# Single and paired substitutions in a nanobody against peptidyl-tRNA hydrolase

The target is peptidyl-tRNA hydrolase from Methanohalobium, possibly one domain of it: MFEKLKNFHNKFVPSTCNHQCRQVIVYCTQSYLSHEDYVDKIDHVAKASINKANEMDYDIWCCYCYQDTVLLMCNDFSEMDELYEKAVYGVGVPASFICNKNNNMIMMAIGPAKAQIIDNLVKNFDYF

The starting binder is a nanobody of 122 residues: QVQLQESGGGLVQAGGSLRLSCAASGNTDGIAFSGWYRQAPGKERELVAGIRRSGKINYADSVKGRFTISRDNAKNTVYLQMNSLKPEDTAVYYCAVLQLIDRARLIPVWYWGQGTQVTVSS

The two are predicted to dock like this:
């Protein structure tokens, strides 16, 4: 019953219905990383994007959204580039990325920002 | 822990075919992506073909139309059918899987096969 109560509560947010926030991490499988490199890089890129978030979205994300974070998969570097362009220069949400030595985006964090905006940006990407 | 067993490499004439197999064993829950990478001498390891848990497939431009990746979930095995082989396909081919081992911390881990040599003679 806890899951049903959580889902009921999430569906009915009576006083602040659009203040839910999310962060996504996007990993490009055209490249690869060692376990140690992945751990360091995800923490770095996530923090860099958090530091760009506005204070209200960060506070909502941290305190009301349980730091809701989703890991997504991207097949190639051009999809990463397009997603970054749409996020930052299209809708204006915070994002940060890490490149490999050939200057290709291999990992990106987007948000925290309003979940409606984040979900629309990434609707065609696969979950892990 | 995931262990990968590769087979199917070898020497073949240009225009020929080879089929690579990669059998996964151990704790295979949470494998999100399986694929083949290759590395030629003096070059970086590159993605050749991959298949997501969802079934979505991606190929490197250099192999599209000639190579086919497939998966048998019952056997935890991924295959790479390589047709119309060219000398530039000569490389060590590596099977790899990406497994999400800690969903709460979002930590995936790469597991790699030992590599199998594919040599295409002219």
């Amino acid at each position: 019953m806890f899951e049903k109560l959580k889902n009921f509560h999430n569906k009915f947010v009576p006083s602040t219905c659009n203040h839910q926030c999310r962060q996504v991490i996007v990993y490009c499988t055209q490249s690869y990383l060692s376990h140690e490199d992945y751990v360091d890089k995800i923490d770095h890129v996530a923090k860099a994007s958090i530091n760009k978030a506005n204070e209200m979205d960060y506070d909502i994300w941290c305190c009301y959204c349980y730091q809701d974070t989703v890991l997504l998969m991207c097949n190639d570097f051009s999809e990463m580039d397009e997603l970054y362009e749409k996020a930052v220069y299209g809708v204006g949400v915070p994002a940060s990325f890490i490149c490999n030595k050939n200057n290709n985006m291999i990992m990106m964090a987007i948000g925290p920002a309003k979940a409606q905006i984040i979900d629309n940006l990434v609707k065609n990407f696969d979950y892990f | 822990q995931v262990q990968l067993q590769e087979s199917g490499g070898g020497l073949v004439q240009a225009g020929g075919s080879l089929r690579l197999s990669c059998a996964a064993s151990g704790n295979t829950d949470g494998i999100a992506f399986s694929g083949w990478y290759r590395q030629a001498p003096g070059k970086e390891r590159e993605l050749v073909a991959g298949i997501r848990r969802s079934g979505k497939i991606n190929y490197a431009d250099s192999v599209k139309g000639r190579f086919t990746i497939s998966r048998d979930n019952a056997k935890n095995t991924v295959y790479l059918q390589m047709n119309s082989l060219k000398p530039e396909d000569t490389a060590v081919y590596y099977c790899a899987v990406l497994q999400l081992i800690d969903r709460a911390r979002l930590i995936p881990v790469w597991y790699w096969g030992q590599g199998t040599q594919v040599t295409v003679s002219s």

Peptidyl-tRNA hydrolases release tRNA from stalled peptidyl-tRNA. Every structure and every binding outcome below is computed by a model; none is measured. Residues are numbered sequentially along each chain.

The modelled site on the target combines a greasy, aromatic surface with a few charged and polar points. Tyr27, Thr69, Leu71 and Met73 lie on strands, His35 and Tyr38 on a helix, and Thr29, Tyr32, Lys101, Asp126 and Phe128 in loops. In the starting binder, CDR3 covers much of the greasy part through Leu98, Leu100, Leu106, Pro108 and Trp110. CDR2 faces Asp126 with Arg52, Ser54 and Lys56, and framework residue Glu44 forms a salt bridge with Lys101. Each mutant below is compared with the incumbent, the best design up to that point.

## 1. P108R

The first mutant carries P108R, in CDR3. If this substitution is made, binding to the target is likely to be much poorer, so the starting design remains the incumbent. Pro108 rests against the target's Tyr38, Leu71 and Phe128. Arg108 has no reliably predicted placement, and those contacts cannot be counted on. A plausible reason is that a long, charged side chain is poorly matched to a largely nonpolar patch.

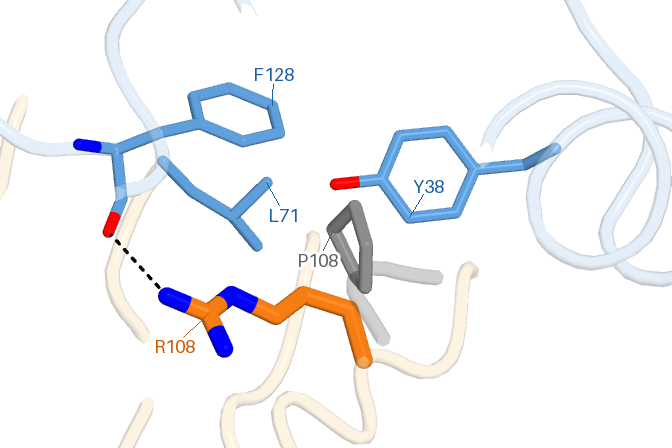
Close-up of P108R with the target's Tyr38, Leu71 and Phe128; the old side chain is gray, the new one orange and the target's residues blue. In every panel, a dashed line is a polar contact in that particular model; the discussion ignores those that don't recur across predictions.

## 2. A32P + P108H

This mutant pairs A32P in CDR1 with P108H in CDR3. With both in place, the target is predicted to be engaged far worse than by the incumbent, which is kept. Ala32 touches the target's Phe128, while Pro108 covers Tyr38, Leu71 and Phe128. Neither Pro32 nor His108 is positioned with confidence. Polar histidine may suit the greasy patch under position 108 poorly, but the pair is tested only together, so the loss cannot be assigned to either substitution.

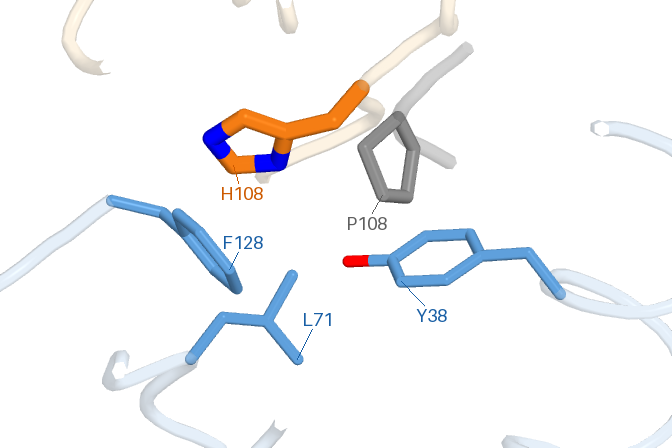
Close-up of P108H with the target's Tyr38, Leu71 and Phe128.

## 3. R52T + R53Q

Two neighbouring CDR2 arginines change here, as R52T and R53Q. If both substitutions were made, binding of this binder to the target would probably be improved, and the double mutant becomes the incumbent. Arg52 forms a salt bridge with Asp126, a hydrogen bond to Asn75 and a contact with Met73. Thr52 still touches Met73 and Asp126 and hydrogen-bonds to Asp126, but the salt bridge is gone. Arg53 hydrogen-bonds to the backbone of Phe128, whereas Gln53 makes no lasting contact. Nearby, the binder's Asn58 gains a hydrogen bond to the backbone of Asn75. On balance the contacts do not explain the gain, and the two substitutions are not separated.

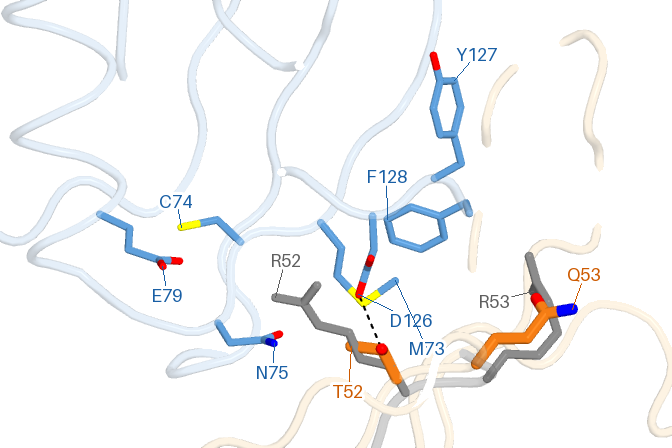
Close-up of R52T + R53Q with target residues including Met73, Asn75, Asp126 and Phe128.

## 4. L98Q + L100R

The next mutant replaces two CDR3 leucines, through L98Q and L100R. When you put this pair into the binder, predicted affinity for the target falls sharply; the incumbent stands. Leu98 packs against the target's Tyr27 and Phe128, and Leu100 against Phe128. Neither Gln98 nor Arg100 settles into a dependable modelled position. Putting polar and charged groups where two nonpolar ones meet aromatic rings is a likely cause, though the share of each substitution is unknown.

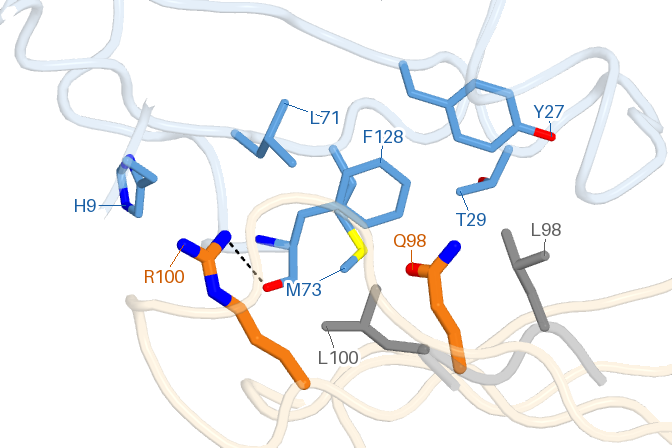
Close-up of L98Q + L100R with target residues including Tyr27, Leu71, Met73 and Phe128.

## 5. F33Y

F33Y adds a hydroxyl group to an aromatic ring in CDR1. If this substitution is made, binding to the target is likely to be comparable, and the incumbent is retained. Phe33 lies against the target's Thr29 and Met73, and Tyr33 keeps both contacts. The ring appears to do the same work in either form, with the added hydroxyl forming no recorded hydrogen bond to the target.

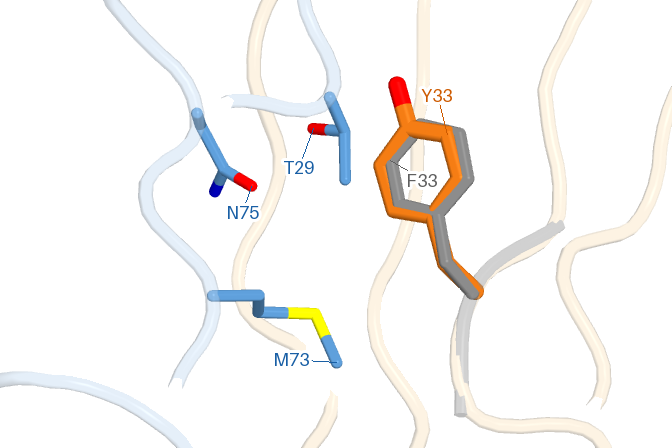
Close-up of F33Y with the target's Thr29, Met73 and Asn75.

## 6. A32G

A32G removes the small methyl side chain at position 32 in CDR1. With it in place, the target is predicted to be engaged about as well as by the incumbent, which does not change. Ala32 packs against the target's Met73 and Phe128; Gly32 retains only marginal contact with them. Elsewhere, Leu100 gains Leu71, and Ile107 gains Val39 and Ile42, while Thr52 loses Met73, Leu98 loses Tyr27 and the backbone of Leu106 loses its hydrogen bond to Tyr38. The methyl group is small, so its own contribution may be modest.

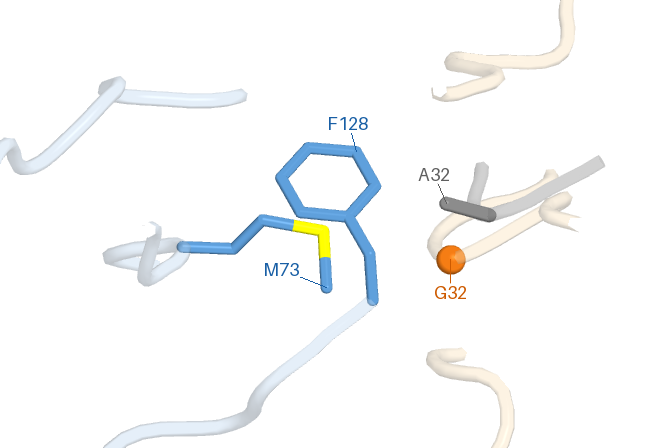
Close-up of A32G with the target's Met73 and Phe128.

## 7. F33Q

F33Q returns to CDR1 and swaps the aromatic ring for a polar amide. If it were made, binding of this binder to the target would probably be untouched, and the incumbent carries on. Phe33 packs against Thr29 and Met73 of the target. Gln33 gives up that packing but hydrogen-bonds to Thr29, and Leu98 and Trp110 both move into contact with Thr29. Trp110 in turn loses its packing on Tyr27. The new polar contact may offset the lost nonpolar one, in keeping with a position that also accepts tyrosine.

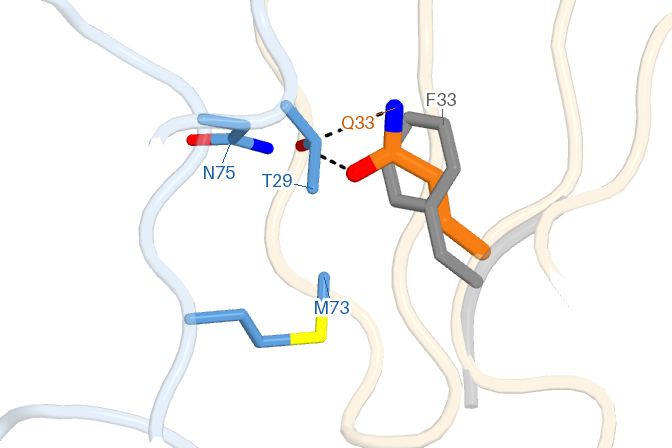
Close-up of F33Q with the target's Thr29, Met73 and Asn75.

## 8. R103N

R103N shortens a charged CDR3 side chain to a neutral one. When you put it into the binder, predicted affinity for the target holds, and the incumbent stays in place. Arg103 hydrogen-bonds to the backbone of the target's Phe128; Asn103 has no lasting contact. The backbone hydrogen bond from Leu106 to Tyr38 also disappears, while Ile107 gains Val39. The arginine's hydrogen bond therefore seems to add little in the model.

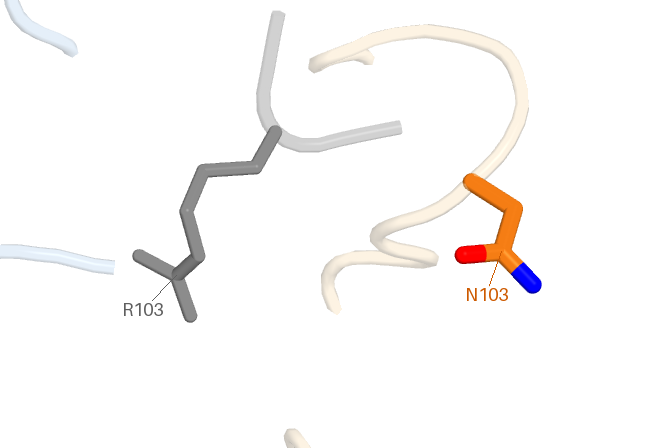
Close-up of R103N, with the old binder laid onto the new pose and no target residue close enough to be drawn.

## 9. V109E

V109E places an acidic side chain in CDR3. If this substitution is made, binding to the target is likely to be better, and the mutant becomes the incumbent, now carrying R52T, R53Q and V109E. Val109 makes only slight contact with the target's His35. Glu109 both packs against His35 and hydrogen-bonds to it. An acidic group can pair with histidine in a way valine cannot, which probably accounts for the gain.

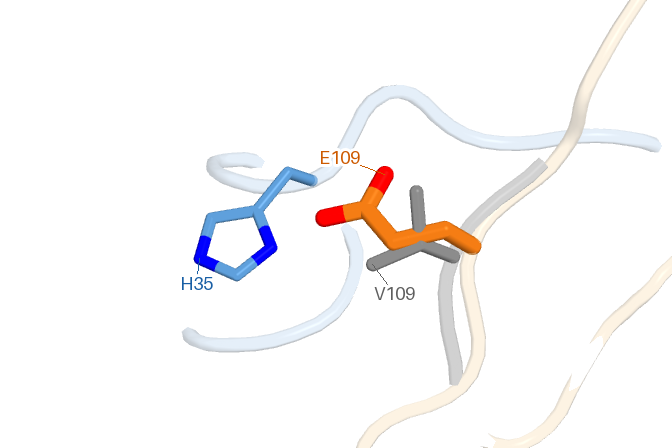
Close-up of V109E with the target's His35.

## 10. W110N

W110N replaces the large aromatic side chain near the end of CDR3 with a small polar one. With it in place, the target is predicted to be engaged far worse than by the incumbent, which is kept. Trp110 packs against the target's Tyr27, Thr29 and Tyr32 and hydrogen-bonds to Tyr27. Asn110 offers only a hydrogen bond to the backbone of Leu33. The neighbouring contacts of Glu109 with His35 are lost too, as is the backbone hydrogen bond from Leu106 to Tyr38. The loss of a broad aromatic surface is the likely main reason.

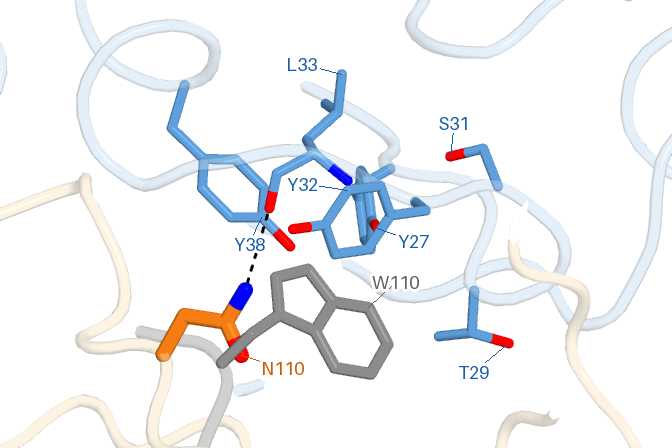
Close-up of W110N with target residues including Tyr27, Thr29, Tyr32 and Leu33.

## 11. P108V

P108V exchanges one nonpolar CDR3 side chain for another. If it were made, binding of this binder to the target would probably be improved, so P108V joins the incumbent. Pro108 packs against the target's Tyr38, Leu71 and Phe128. Val108 keeps Tyr38 and Phe128 and trades Leu71 for Tyr27, while Trp110 gains Leu33. There are costs: Thr52 no longer packs against Asp126, and Glu109 keeps its packing on His35 but loses the hydrogen bond. Valine preserves the nonpolar character that arginine lacks here, although that alone does not explain why it surpasses proline.

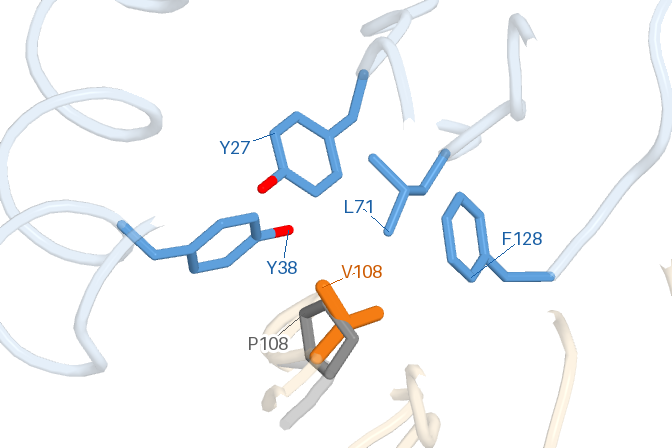
Close-up of P108V with the target's Tyr27, Tyr38, Leu71 and Phe128.

## 12. F33Y

F33Y is made again, this time in the updated incumbent. When you put it into this binder, predicted affinity for the target holds, as it did in the earlier background, and the incumbent is unchanged. Both Phe33 and Tyr33 pack against the target's Thr29 and Met73. The one recorded loss is Arg103's hydrogen bond to the backbone of Phe128. The shared aromatic ring again seems sufficient.

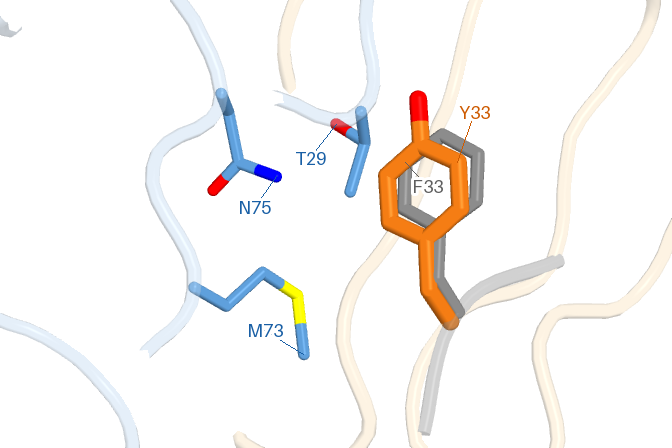
Close-up of F33Y in the updated binder with the target's Thr29, Met73 and Asn75.

## 13. L106I

L106I swaps leucine for its isomer in CDR3. If this substitution is made, binding to the target is likely to be much poorer, and the incumbent remains. Leu106 packs against the target's Thr69 and Leu71, and its backbone hydrogen-bonds to Tyr38. Ile106 keeps Leu71 and reaches Ile42, but loses Thr69 and the backbone hydrogen bond. Phe33, Val108 and Trp110 each lose a contact as well, against new ones from Ala32, Thr52 and Lys56. Since both side chains are nonpolar and equal in size, the different branching is the probable culprit.

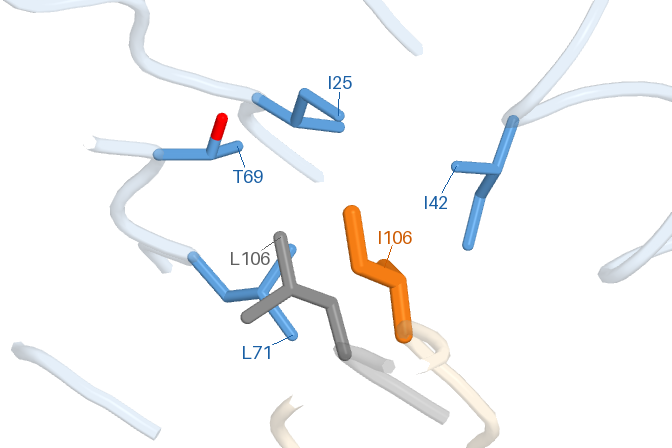
Close-up of L106I with the target's Ile25, Ile42, Thr69 and Leu71.

## 14. L106Q

L106Q tests a polar side chain at the same position. With it in place, the target is predicted to be engaged worse than by the incumbent, which is retained. Gln106 keeps the backbone hydrogen bond to Tyr38 and the packing on Thr69, and its side chain adds a hydrogen bond to the backbone of Thr69. It loses Leu71, however, while Leu100 loses Phe128 and Val108 loses Tyr27. The added hydrogen bond apparently does not repay the lost nonpolar contact.

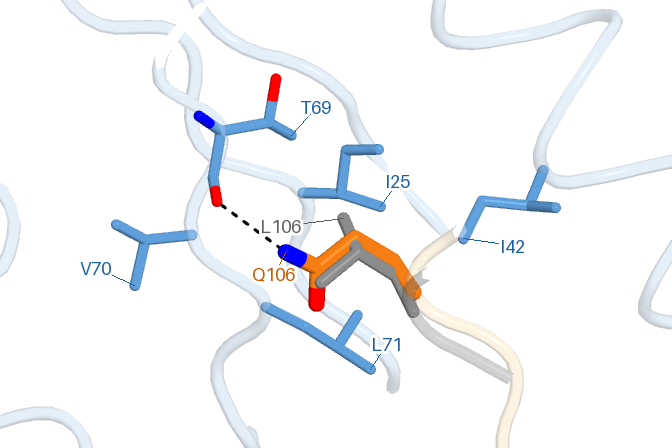
Close-up of L106Q with target residues including Ile42, Thr69 and Leu71.

## 15. K56N + L100F

This mutant combines K56N in CDR2 with L100F in CDR3. If both were made, binding of this binder to the target would probably be badly compromised, and the incumbent stands. Lys56 forms a salt bridge with Asp126 and hydrogen-bonds to the backbone of Asn124. Asn56 keeps only a hydrogen bond and packing with Asp126. Phe100 retains Leu100's contact with Phe128 and adds Leu71. Loss of the positive charge facing Asp126 may contribute, but the pair does not show which substitution does the damage.

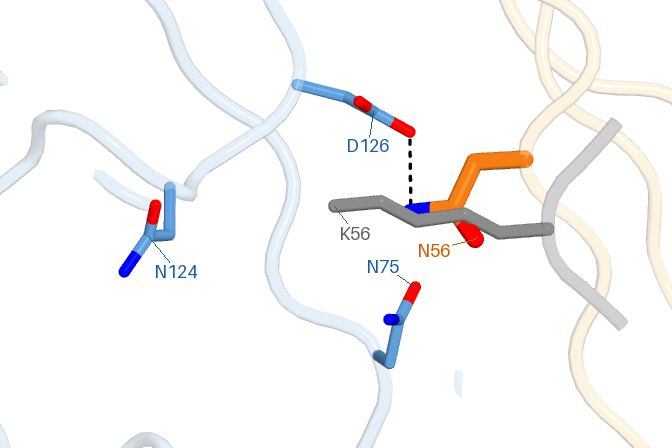
Close-up of K56N with the target's Asn75, Asn124 and Asp126.

## 16. L98P

L98P changes one nonpolar CDR3 side chain for a more compact one. When you put it into the binder, predicted affinity for the target holds, and the incumbent is not replaced. Leu98 packs against the target's Tyr27 and Phe128; Pro98 keeps Phe128 only. Leu100 and Arg103 lose their contacts with Phe128, while Ile107 gains Tyr38 and Val39, and Glu109 regains its hydrogen bond to His35. These gains may balance the losses.

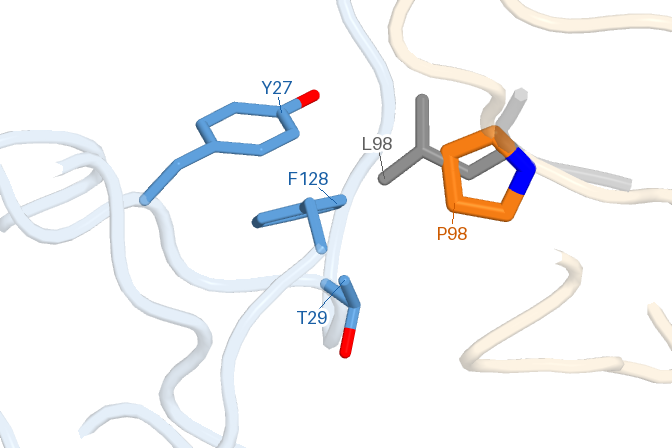
Close-up of L98P with the target's Tyr27, Thr29 and Phe128.

## Final design

The overall best is the mutant carrying R52T, R53Q, P108V and V109E, predicted to bind far better than the starting design: QVQLQESGGGLVQAGGSLRLSCAASGNTDGIAFSGWYRQAPGKERELVAGITQSGKINYADSVKGRFTISRDNAKNTVYLQMNSLKPEDTAVYYCAVLQLIDRARLIVEWYWGQGTQVTVSS

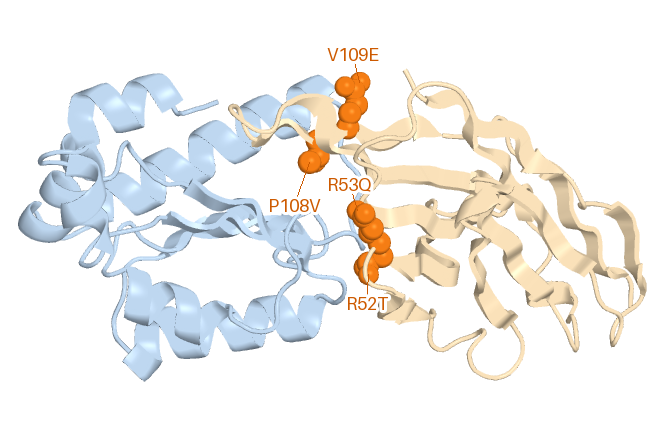
The whole final complex, with the target pale blue, the binder pale orange and the side chains that differ from the start as orange spheres.

## What this target wants from a binder

The predictions favor a nonpolar CDR3 set against the target's Tyr27, Tyr38, Leu71 and Phe128. Position 106 wants leucine specifically: both isoleucine and glutamine weaken predicted binding. Position 110 wants a large aromatic such as tryptophan, and small, polar asparagine is a poor substitute. Position 108 favors valine over proline, and arginine is best avoided; histidine is suspect, but is tested only alongside A32P.

Position 109 favors glutamate, which suits His35. In CDR2, threonine at 52 with glutamine at 53 is favored as a pair, without showing which matters. Keeping Lys56 opposite Asp126 and Leu100 against Phe128 is prudent, although the evidence for each comes only from paired substitutions.

Other positions are more forgiving. Position 33 accepts phenylalanine, tyrosine or glutamine, position 32 accepts alanine or glycine, and position 103 accepts arginine or asparagine. Position 98 accepts leucine or proline, while glutamine there remains unresolved because it is tested only with L100R. The broad lesson is to keep polar and charged groups off the greasy center and to place them where the target offers a partner, as at His35 and Asp126.